# Mutating an antibody Fv against an XRE family regulator

The target was an XRE family transcriptional regulator from Alphaproteobacteria, possibly a single domain of it. The site spanned helical segments, their adjoining turns and an aspartate-rich loop.

Target sequence: MSGRGRLAWNLRLLRGARGLSQETLAVDAGVAAPYLSGIERGVRNPTVDVLDRLAGALGVEIDALLRAPDADDTPPMPLRAGRKPGRPRTPKAGYTG

Starting Fv: VH: QVQLVQSGAEVKKPGASVKVSCKASGYNSTLKNINWVRQAPGQGLEWMGWINFYNGKADYAQKVQGRVTMTADTSTSTAYMDLRSLRSDDTAVYYCARGDFSSRLFGMDVWGQGTTVTVSS VL: DIVMTQTPLSLSVTPGQPASISCKSSQSFVFGNAKLLFYWYLQKPGQPPQLLIYEASKRASGVPDRFSGSGSGTDFTLKISRVEAEDVGIYYCMQMYFLPYTFGQGTKVEIK

Structure prediction before any mutation:
């Protein structure tokens, strides 16, 4: 997996765990939302300084953004209440802090 | 290497506030979220929230939302948890905790010694 | 909130015998990722909790190899191949996939 592929994968995972929209993470990291969207699609090559800001906003070290997925990992997906009747999807407000 | 040292025990009356401090010291101590976890007597662990040292933003557990403020002072490497409108069921040991290794993501490798808060009439 | 359900809640073990603790989540983590943000903690008597297992199966520094973790999705297991006196305490699973992050109820391990 390429560096951009790892970055895209790890950003979606970590942002999802924090409950952040792309727009909210982009604001927190001081980048434009379309640019972050491009990073998460693997079509942008951000600078180290951009990676530092993304890691800081997510509460991780920069090397977590480049972690190689192991063989068991699946691509991150938006989480919803859809597996259980009557459970709402995970509220974005709780993840945006 | 990193150590978390918390402020001392507190005895409070219902309706008061308590502010617990958590000072990080040691190598590379300032770049991670500080979690707050409490444990009532004889009970399990309850995650209360965390504070991001980079940007000062916090996430709180819904159960304490509105009564808690978590803050960080990067110049002193100290996190604070301010719990207001105390009730007797807030009696607990309050821990601060953080990760020390990036490979463990949000894992809490390092824990403070705990601060006992007793709320009684 | 995600409920993490541990079984058993209490376990009394003859020294040198194995122990097994189950943790089941009320939601599957398969959609987000099976094991990356699943943890086990041990709280020895009179001490703060300590990280035991991260990524569902990886031992933290200094944790003996008699401890092993497994599982993904909703079902996770911690095993101690041979319980020793120093393993006494309360074991907690924890998920950090969905806010608010939640622990299991704890499993108290005692020596017979």
């Amino acid at each position: 997996m390429s560096g951009r592929g790892r970055l895209a994968w790890n950003l979606r995972l970590l942002r999802g765990a924090r409950g952040l929209s792309q727009e909210t993470l982009a604001v927190d990291a001081g980048v434009a939302a379309p640019y972050l969207s491009g990073i998460e699609r693997g079509v942008r090559n951000p600078t180290v300084d951009v990676l530092d800001r993304l890691a800081g906003a997510l509460g991780v070290e920069i090397d977590a953004l480049l972690r190689a997925p192991d063989a068991d990992d699946t691509p991150p997906m938006p989480l919803r209440a859809g597996r259980k009747p009557g459970r709402p999807r995970t509220p974005k407000a709780g993840y945006t802090g | 290497q990193v150590q978390l040292v918390q402020s001392g025990a507190e005895v409070k009356k219902p309706g008061a506030s308590v502010k617990v401090s958590c000072k990080a010291s040691g190598y590379n101590s300032t770049l991670k979220n500080i979690n707050w976890v409490r444990q009532a007597p004889g009970q399990g662990l309850e995650w209360m929230g965390w504070i991001n040292f980079y940007n000062g933003k916090a996430d709180y557990a819904q159960k304490v939302q509105g009564r808690v403020t978590m803050t960080a002072d990067t110049s002193t490497s100290t996190a604070y948890m301010d719990l207001r409108s105390l009730r007797s069921d807030d009696t607990a040991v309050y821990y601060c905790a953080r990760g020390d290794f990036s490979s463990r993501l949000f894992g809490m490798d390092v824990w403070g010694q705990g601060t006992t808060v007793t709320v009684s009439s | 909130d995600i409920v993490m359900t541990q079984t058993p809640l209490s376990l009394s073990v003859t020294p040198g015998q194995p122990a097994s603790i189950s943790c089941k989540s009320s939601q599957s983590f398969v959609f987000g990722n099976a094991k990356l943000l699943f943890y086990w903690y041990l709280q020895k008597p009179g001490q703060p909790p300590q990280l035991l297992i991260y990524e569902a199966s990886k031992r933290a520094s200094g944790v003996p190899d008699r401890f092993s973790g497994s599982g993904s999705g909703t079902d996770f297991t911690l095993k101690i191949s041979r319980v020793e006196a120093e393993d006494v305490g309360i074991y907690y699973c924890m998920q950090m996939y969905f806010l608010p992050y939640t622990f299991g109820q704890g499993t108290k391990v005692e020596i017979k």

All structures and effects on binding were computed from models of the complex, and none was measured. Numbering runs sequentially along each chain, and binder residues are marked VH or VL.

In the starting model, VH lay against target Leu14, Arg18, Asp28 and the stretch from Gly56 to Asp63, while VL reached target Trp9, Leu13, Ala17, Arg67 and Asp72. Each variant was ranked against the current lead, initially this Fv.

## 1. VH p.Ser102Phe and VH p.Phe106Asn

These mutations were predicted to be severely damaging. VH Ser102 had hydrogen-bonded to target Asp63, and VH Phe106 had rested against target Leu14, Arg18 and Val60. The variant could not be placed reliably, but losing either the hydroxyl or the aromatic cover was a plausible cause.

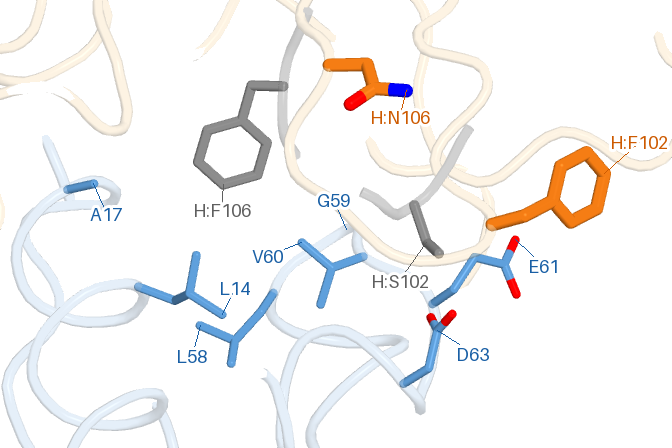
VH p.Ser102Phe and p.Phe106Asn are overlaid on the earlier pose, with old side chains gray, new ones orange and target residues, including Leu14, Val60 and Asp63, blue. These views use one predicted model apiece and draw its polar contacts as dashes; the discussion ignores those that don't recur across predictions.

## 2. VH p.Lys57Leu and VL p.Leu99Tyr

This variant came out far behind in the prediction, with no dependable binding geometry. Leucine could not reproduce the salt bridge from VH Lys57 to target Asp28. VL Leu99 had only grazed target Ala17 and Arg18, where tyrosine may have been too bulky.

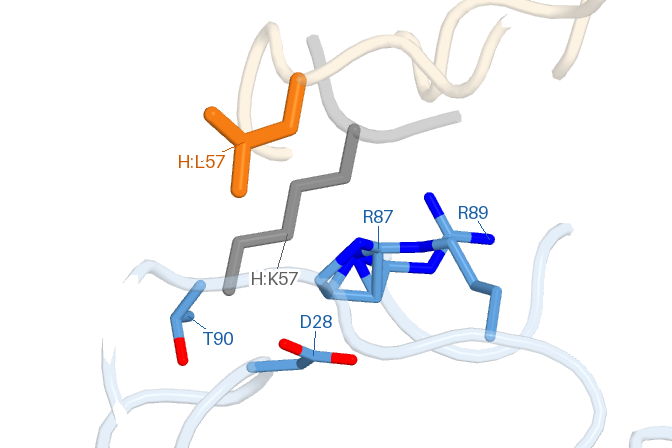
VH p.Lys57Leu is shown with target Asp28, Arg87, Arg89 and Thr90.

## 3. VH p.Asn33Glu and VH p.Ala58Thr

The pair was expected to hurt binding. VH Glu33 formed a salt bridge with target Arg18, which the asparagine had scarcely reached, while VH position 58 stayed out of steady contact. However, the Fv shifted, and VH Asn52 traded its hydrogen bonds to the backbone of target Gly56 and Ala57 for bonding to Gly59. That rearrangement may have outweighed the new charge pair.

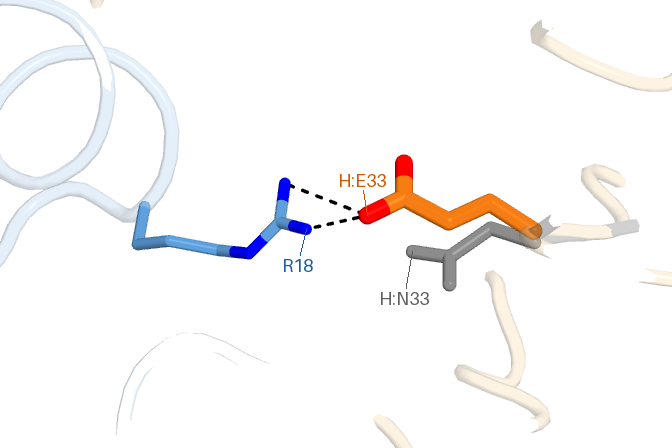
VH p.Asn33Glu appears with target Arg18, with the old binder laid onto the new pose.

## 4. VL p.Leu37Phe and VL p.Tyr97Ala

Together these mutations were predicted to be advantageous, and the variant became the current lead. VL Leu37 had merely brushed target Ala17, whereas phenylalanine packed against target Leu13, Leu14 and Ala17. VL position 97 remained marginal. As the pose adjusted, the VL Phe31 backbone gained a hydrogen bond to target Thr74, and VH Ser102 released target Glu61 and Asp63. The larger ring probably suited the nonpolar helical patch, although its effect was not isolated.

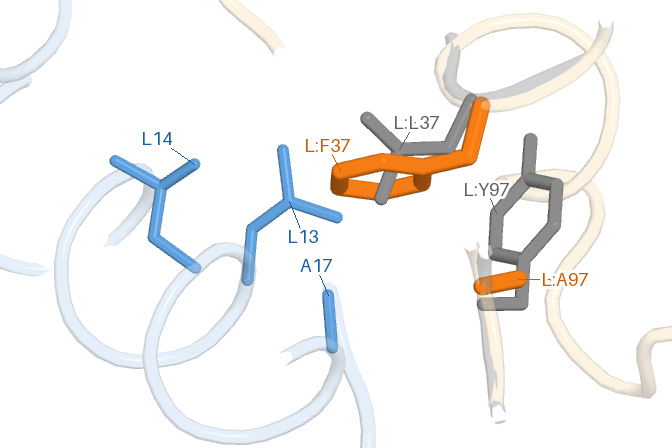
VL p.Leu37Phe and p.Tyr97Ala are shown with target Leu13, Leu14 and Ala17.

## 5. VL p.Gly32Asp and VL p.Glu55Phe

This combination was predicted to destabilize the complex greatly. VL Asp32 lay closer against target Thr74 than glycine had, but the VL Phe31 hydrogen bond to that residue disappeared. Replacing VL Glu55 removed a like charge near target Asp70, yet also sacrificed a salt bridge to target Arg67. The lost polar interactions may have mattered more than either gain.

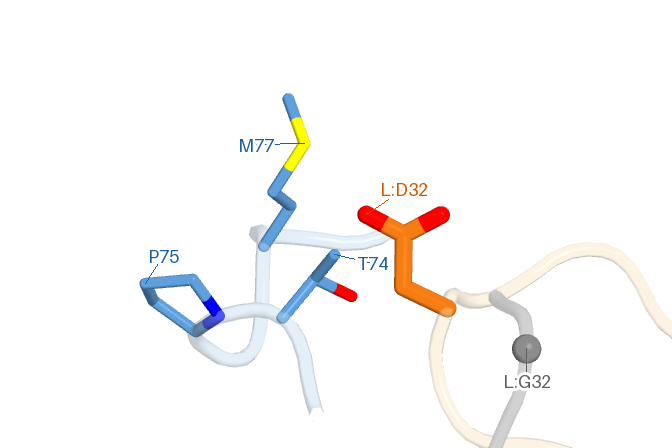
VL p.Gly32Asp is shown with target Thr74, Pro75 and Met77.

## 6. VL p.Met96Leu and VL p.Tyr101Pro

The result was a much poorer predicted binder, whose placement was uncertain. VL Met96 had hardly touched target Ala17, but VL Tyr101 had hydrogen-bonded to that residue's backbone. Proline could not donate this bond and might also have distorted CDR-L3.

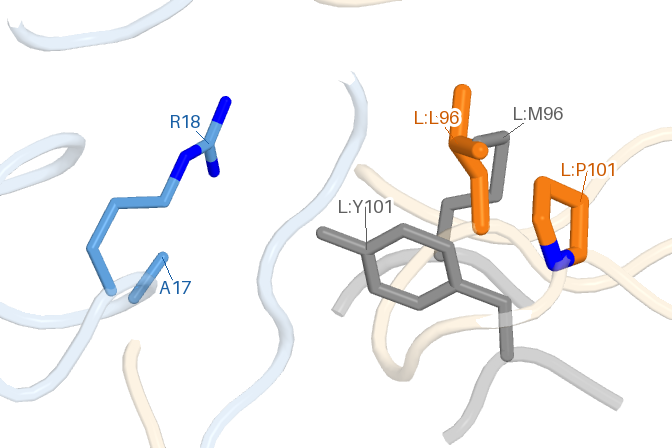
VL p.Met96Leu and p.Tyr101Pro appear with target Ala17 and Arg18.

## 7. VH p.Tyr54Asp and VL p.Leu99Tyr

These mutations were expected to hurt badly, and no trustworthy pose emerged. VH Tyr54 had covered target Gly56 and Ala57, small residues that probably suited a flat ring better than a carboxylate. Tyrosine at VL position 99, shared with variant 2, may also have contributed.

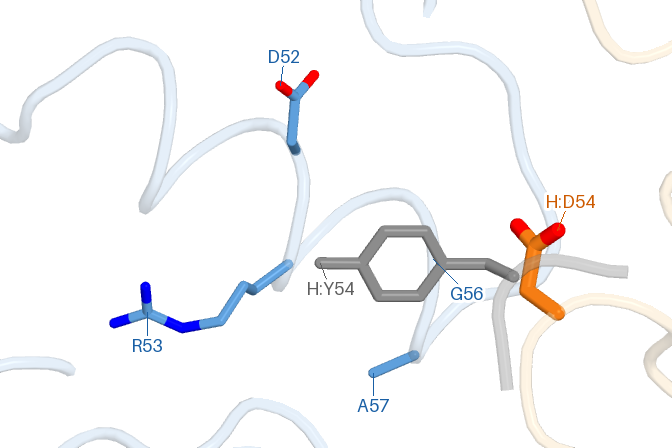
VH p.Tyr54Asp is shown with target Asp52, Arg53, Gly56 and Ala57.

## 8. VH p.Asn52His and VH p.Lys57Arg

The prediction put this CDR-H2 variant far behind the current lead. VH Arg57 retained the salt bridge to target Asp28 but not the lysine's packing. VH His52 only skimmed the surface, without the asparagine's hydrogen bonds to the backbone of target Gly56 and Ala57. Preserving charge and polarity apparently did not preserve the fit.

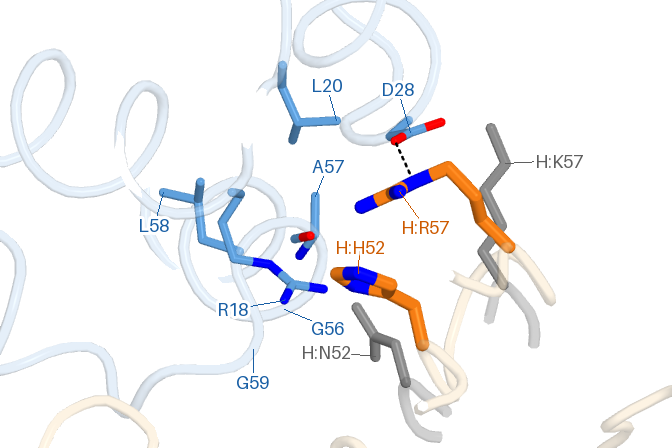
VH p.Asn52His and p.Lys57Arg appear with target residues including Asp28, Gly56, Ala57 and Gly59.

## 9. VH p.Ser103Asp and VL p.Lys35Glu

Introducing these acidic residues was predicted to be damaging. VL Lys35 had formed salt bridges with target Asp72 and Asp73, and VH Ser103 had lightly touched target Glu61. Neither replacement held a steady contact, consistent with repulsion from an acidic surface.

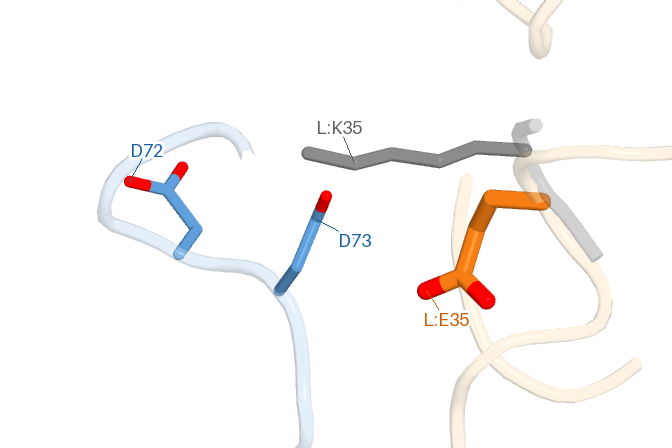
VL p.Lys35Glu is shown with target Asp72 and Asp73.

## 10. VL p.Phe31Pro and VL p.Met96Val

This variant was a poorer predicted binder. VL Phe31 had packed against target Met77 and bonded through its backbone to target Thr74. Proline, lacking both an aromatic ring and an amide hydrogen, did neither, and VL Val96 lost a faint contact with target Ala17. The accompanying shift also broke the VH Asn52 hydrogen bonds.

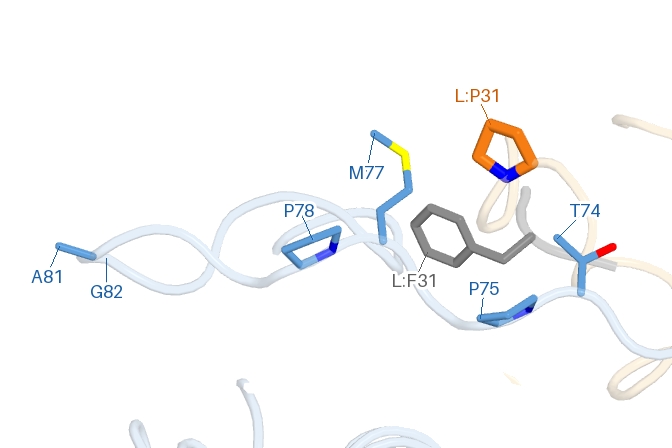
VL p.Phe31Pro appears with target residues including Thr74, Pro75 and Met77.

## 11. VL p.Phe31Tyr and VL p.Tyr101Pro

The pair was predicted to destabilize the complex severely, leaving the new contacts unresolved. VL position 31, previously against target Met77, gained only a hydroxyl, whereas proline again removed the group that bonded to target Ala17. The parallel with variant 6 cast suspicion on the proline, though it was never tested alone.

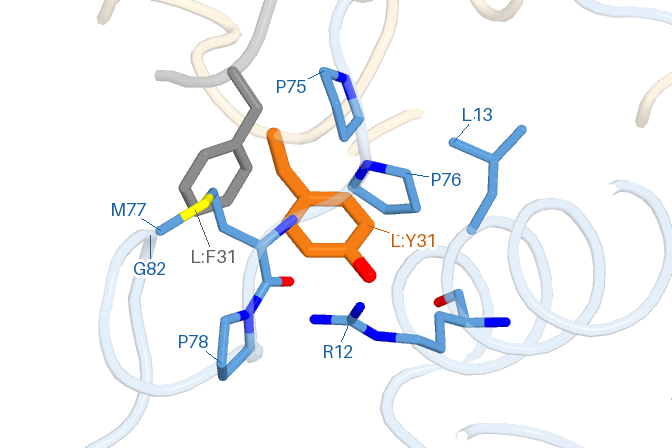
VL p.Phe31Tyr is overlaid on the earlier pose with target residues including Leu13, Pro76 and Met77.

## 12. VH p.Lys57Asn and VL p.Lys35Ser

Removing these lysines was expected to hurt. The salt bridges from VH Lys57 to target Asp28 and from VL Lys35 to target Asp72 and Asp73 vanished, and the short neutral replacements found no lasting partners. The Fv adopted a different pose, suggesting that one or both charges had helped orient it.

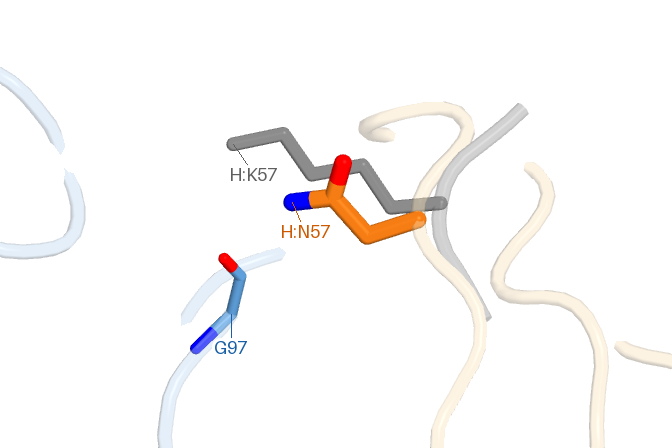
VH p.Lys57Asn appears with target Gly97, with the old binder laid onto the new pose.

## 13. VL p.Ala34Gly and VL p.Phe98Gln

This variant fell far behind in the prediction. Neither original residue had steadily engaged the target, and of the replacements only VL Gly34 grazed it, at Thr74. Nevertheless, the Fv moved: VL Phe31 lost target Thr74 and Met77, and VL Lys35 lost its bridge to target Asp72, although VH Tyr54 gained contacts. Glycine may have loosened CDR-L1.

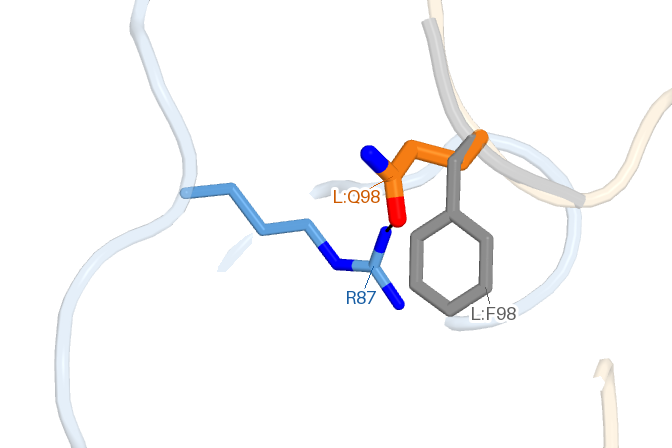
VL p.Phe98Gln appears with target Arg87, with the old binder superposed on the new pose.

## 14. VH p.Arg104Ala and VL p.Asn33Ile

These mutations were predicted to be damaging. VH Ala104 packed against target Arg67, removing a like-charge encounter but giving up the arginine's contact with target Asp63. VL position 33 moved from target Leu13 to Gly16 and Ala17. Despite gains elsewhere, the shift pulled VH Trp50 off target Arg18 and VH Tyr54 off target Gly56, which may explain the decline.

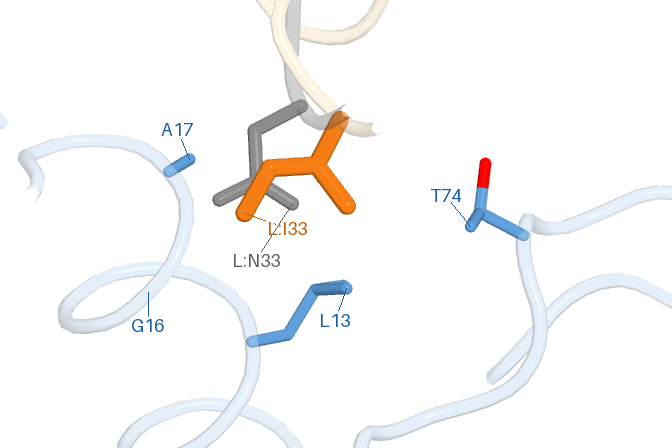
VL p.Asn33Ile appears with target Leu13, Gly16, Ala17 and Thr74, with the old binder laid onto the new pose.

## 15. VH p.Phe101Tyr and VL p.Phe98Gln

This variant came out ahead in the prediction and replaced variant 4 as the current lead. VH position 101 made no steady contact before or after, and VL Gln98 only brushed target Ala17. VH Ser102 regained its hydrogen bond to target Asp63, while VL Phe31 released target Thr74 and Met77. These contacts did not clearly explain the gain, but the outcome suggested that VL Gln98 alone had not caused the setback in variant 13.

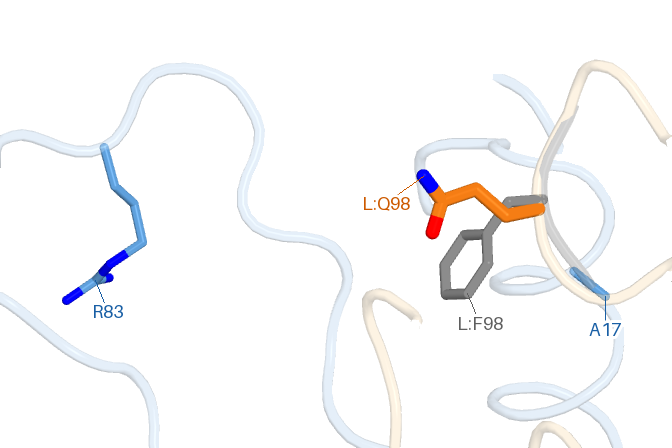
VL p.Phe98Gln is shown with target Ala17 and Arg83.

## 16. VH p.Asp100Tyr and VL p.Lys58Arg

The combination was predicted to stabilize the complex greatly, and both mutations were kept. VH Asp100 had lacked a steady partner, whereas tyrosine packed against target Glu61. VL Arg58 preserved the lysine's salt bridge to target Asp70. The Fv resettled, with VH Lys32, Asn33 and Trp50 gaining contacts around target Gly59 and Val60. Meanwhile, VH Asp59 lost its bridge to target Arg18, and VH Phe106 left target Leu14 and Arg18. Exchanging a negative charge for a ring near a glutamate plausibly helped, but neither mutation was tested separately.

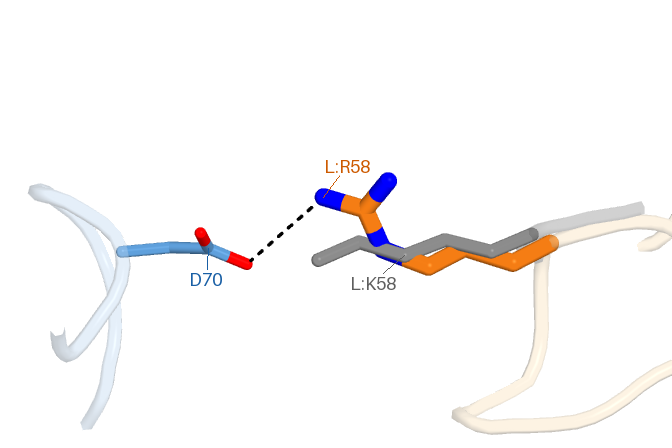
VL p.Lys58Arg is shown with target Asp70.

## What the predictions favored

Variant 16 was the best design overall and a far better predicted binder than the start. It carried VH p.Asp100Tyr and p.Phe101Tyr with VL p.Leu37Phe, p.Lys58Arg, p.Tyr97Ala and p.Phe98Gln.

Final Fv: VH: QVQLVQSGAEVKKPGASVKVSCKASGYNSTLKNINWVRQAPGQGLEWMGWINFYNGKADYAQKVQGRVTMTADTSTSTAYMDLRSLRSDDTAVYYCARGYYSSRLFGMDVWGQGTTVTVSS VL: DIVMTQTPLSLSVTPGQPASISCKSSQSFVFGNAKLFFYWYLQKPGQPPQLLIYEASRRASGVPDRFSGSGSGTDFTLKISRVEAEDVGIYYCMQMAQLPYTFGQGTKVEIK

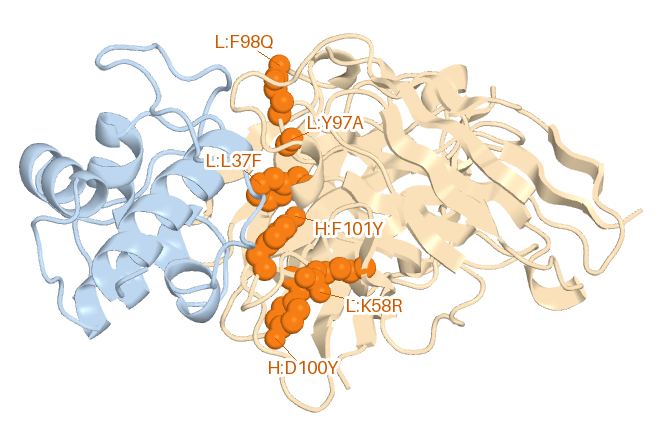
The final complex is shown with the target pale blue, the binder pale orange and side chains that differ from the start as orange spheres.

Because mutations came in pairs, preferences at single positions remained inferences. The predictions favored aromatic side chains at VL 37 against target Leu13, Leu14 and Ala17, at VH 54 over target Gly56 and Ala57, and at VH 100 and 101 beside target Val60 and Glu61. They also favored hydrogen-bond donors facing the target backbone, notably VH Asn52 and VL Tyr101, and the small hydroxyl side chain of VH Ser102 beside target Asp63. Positive residues at VH 57, VL 35 and VL 58 complemented target Asp28, Asp72 and Asp70, respectively.

The predictions disfavored removing the charges at VH 57 and VL 35, adding carboxylates opposite acidic patches, and placing proline at VL 31 or 101. They also weighed against changes that gained a local contact while pulling CDR-H2 away from target Gly56 and Ala57.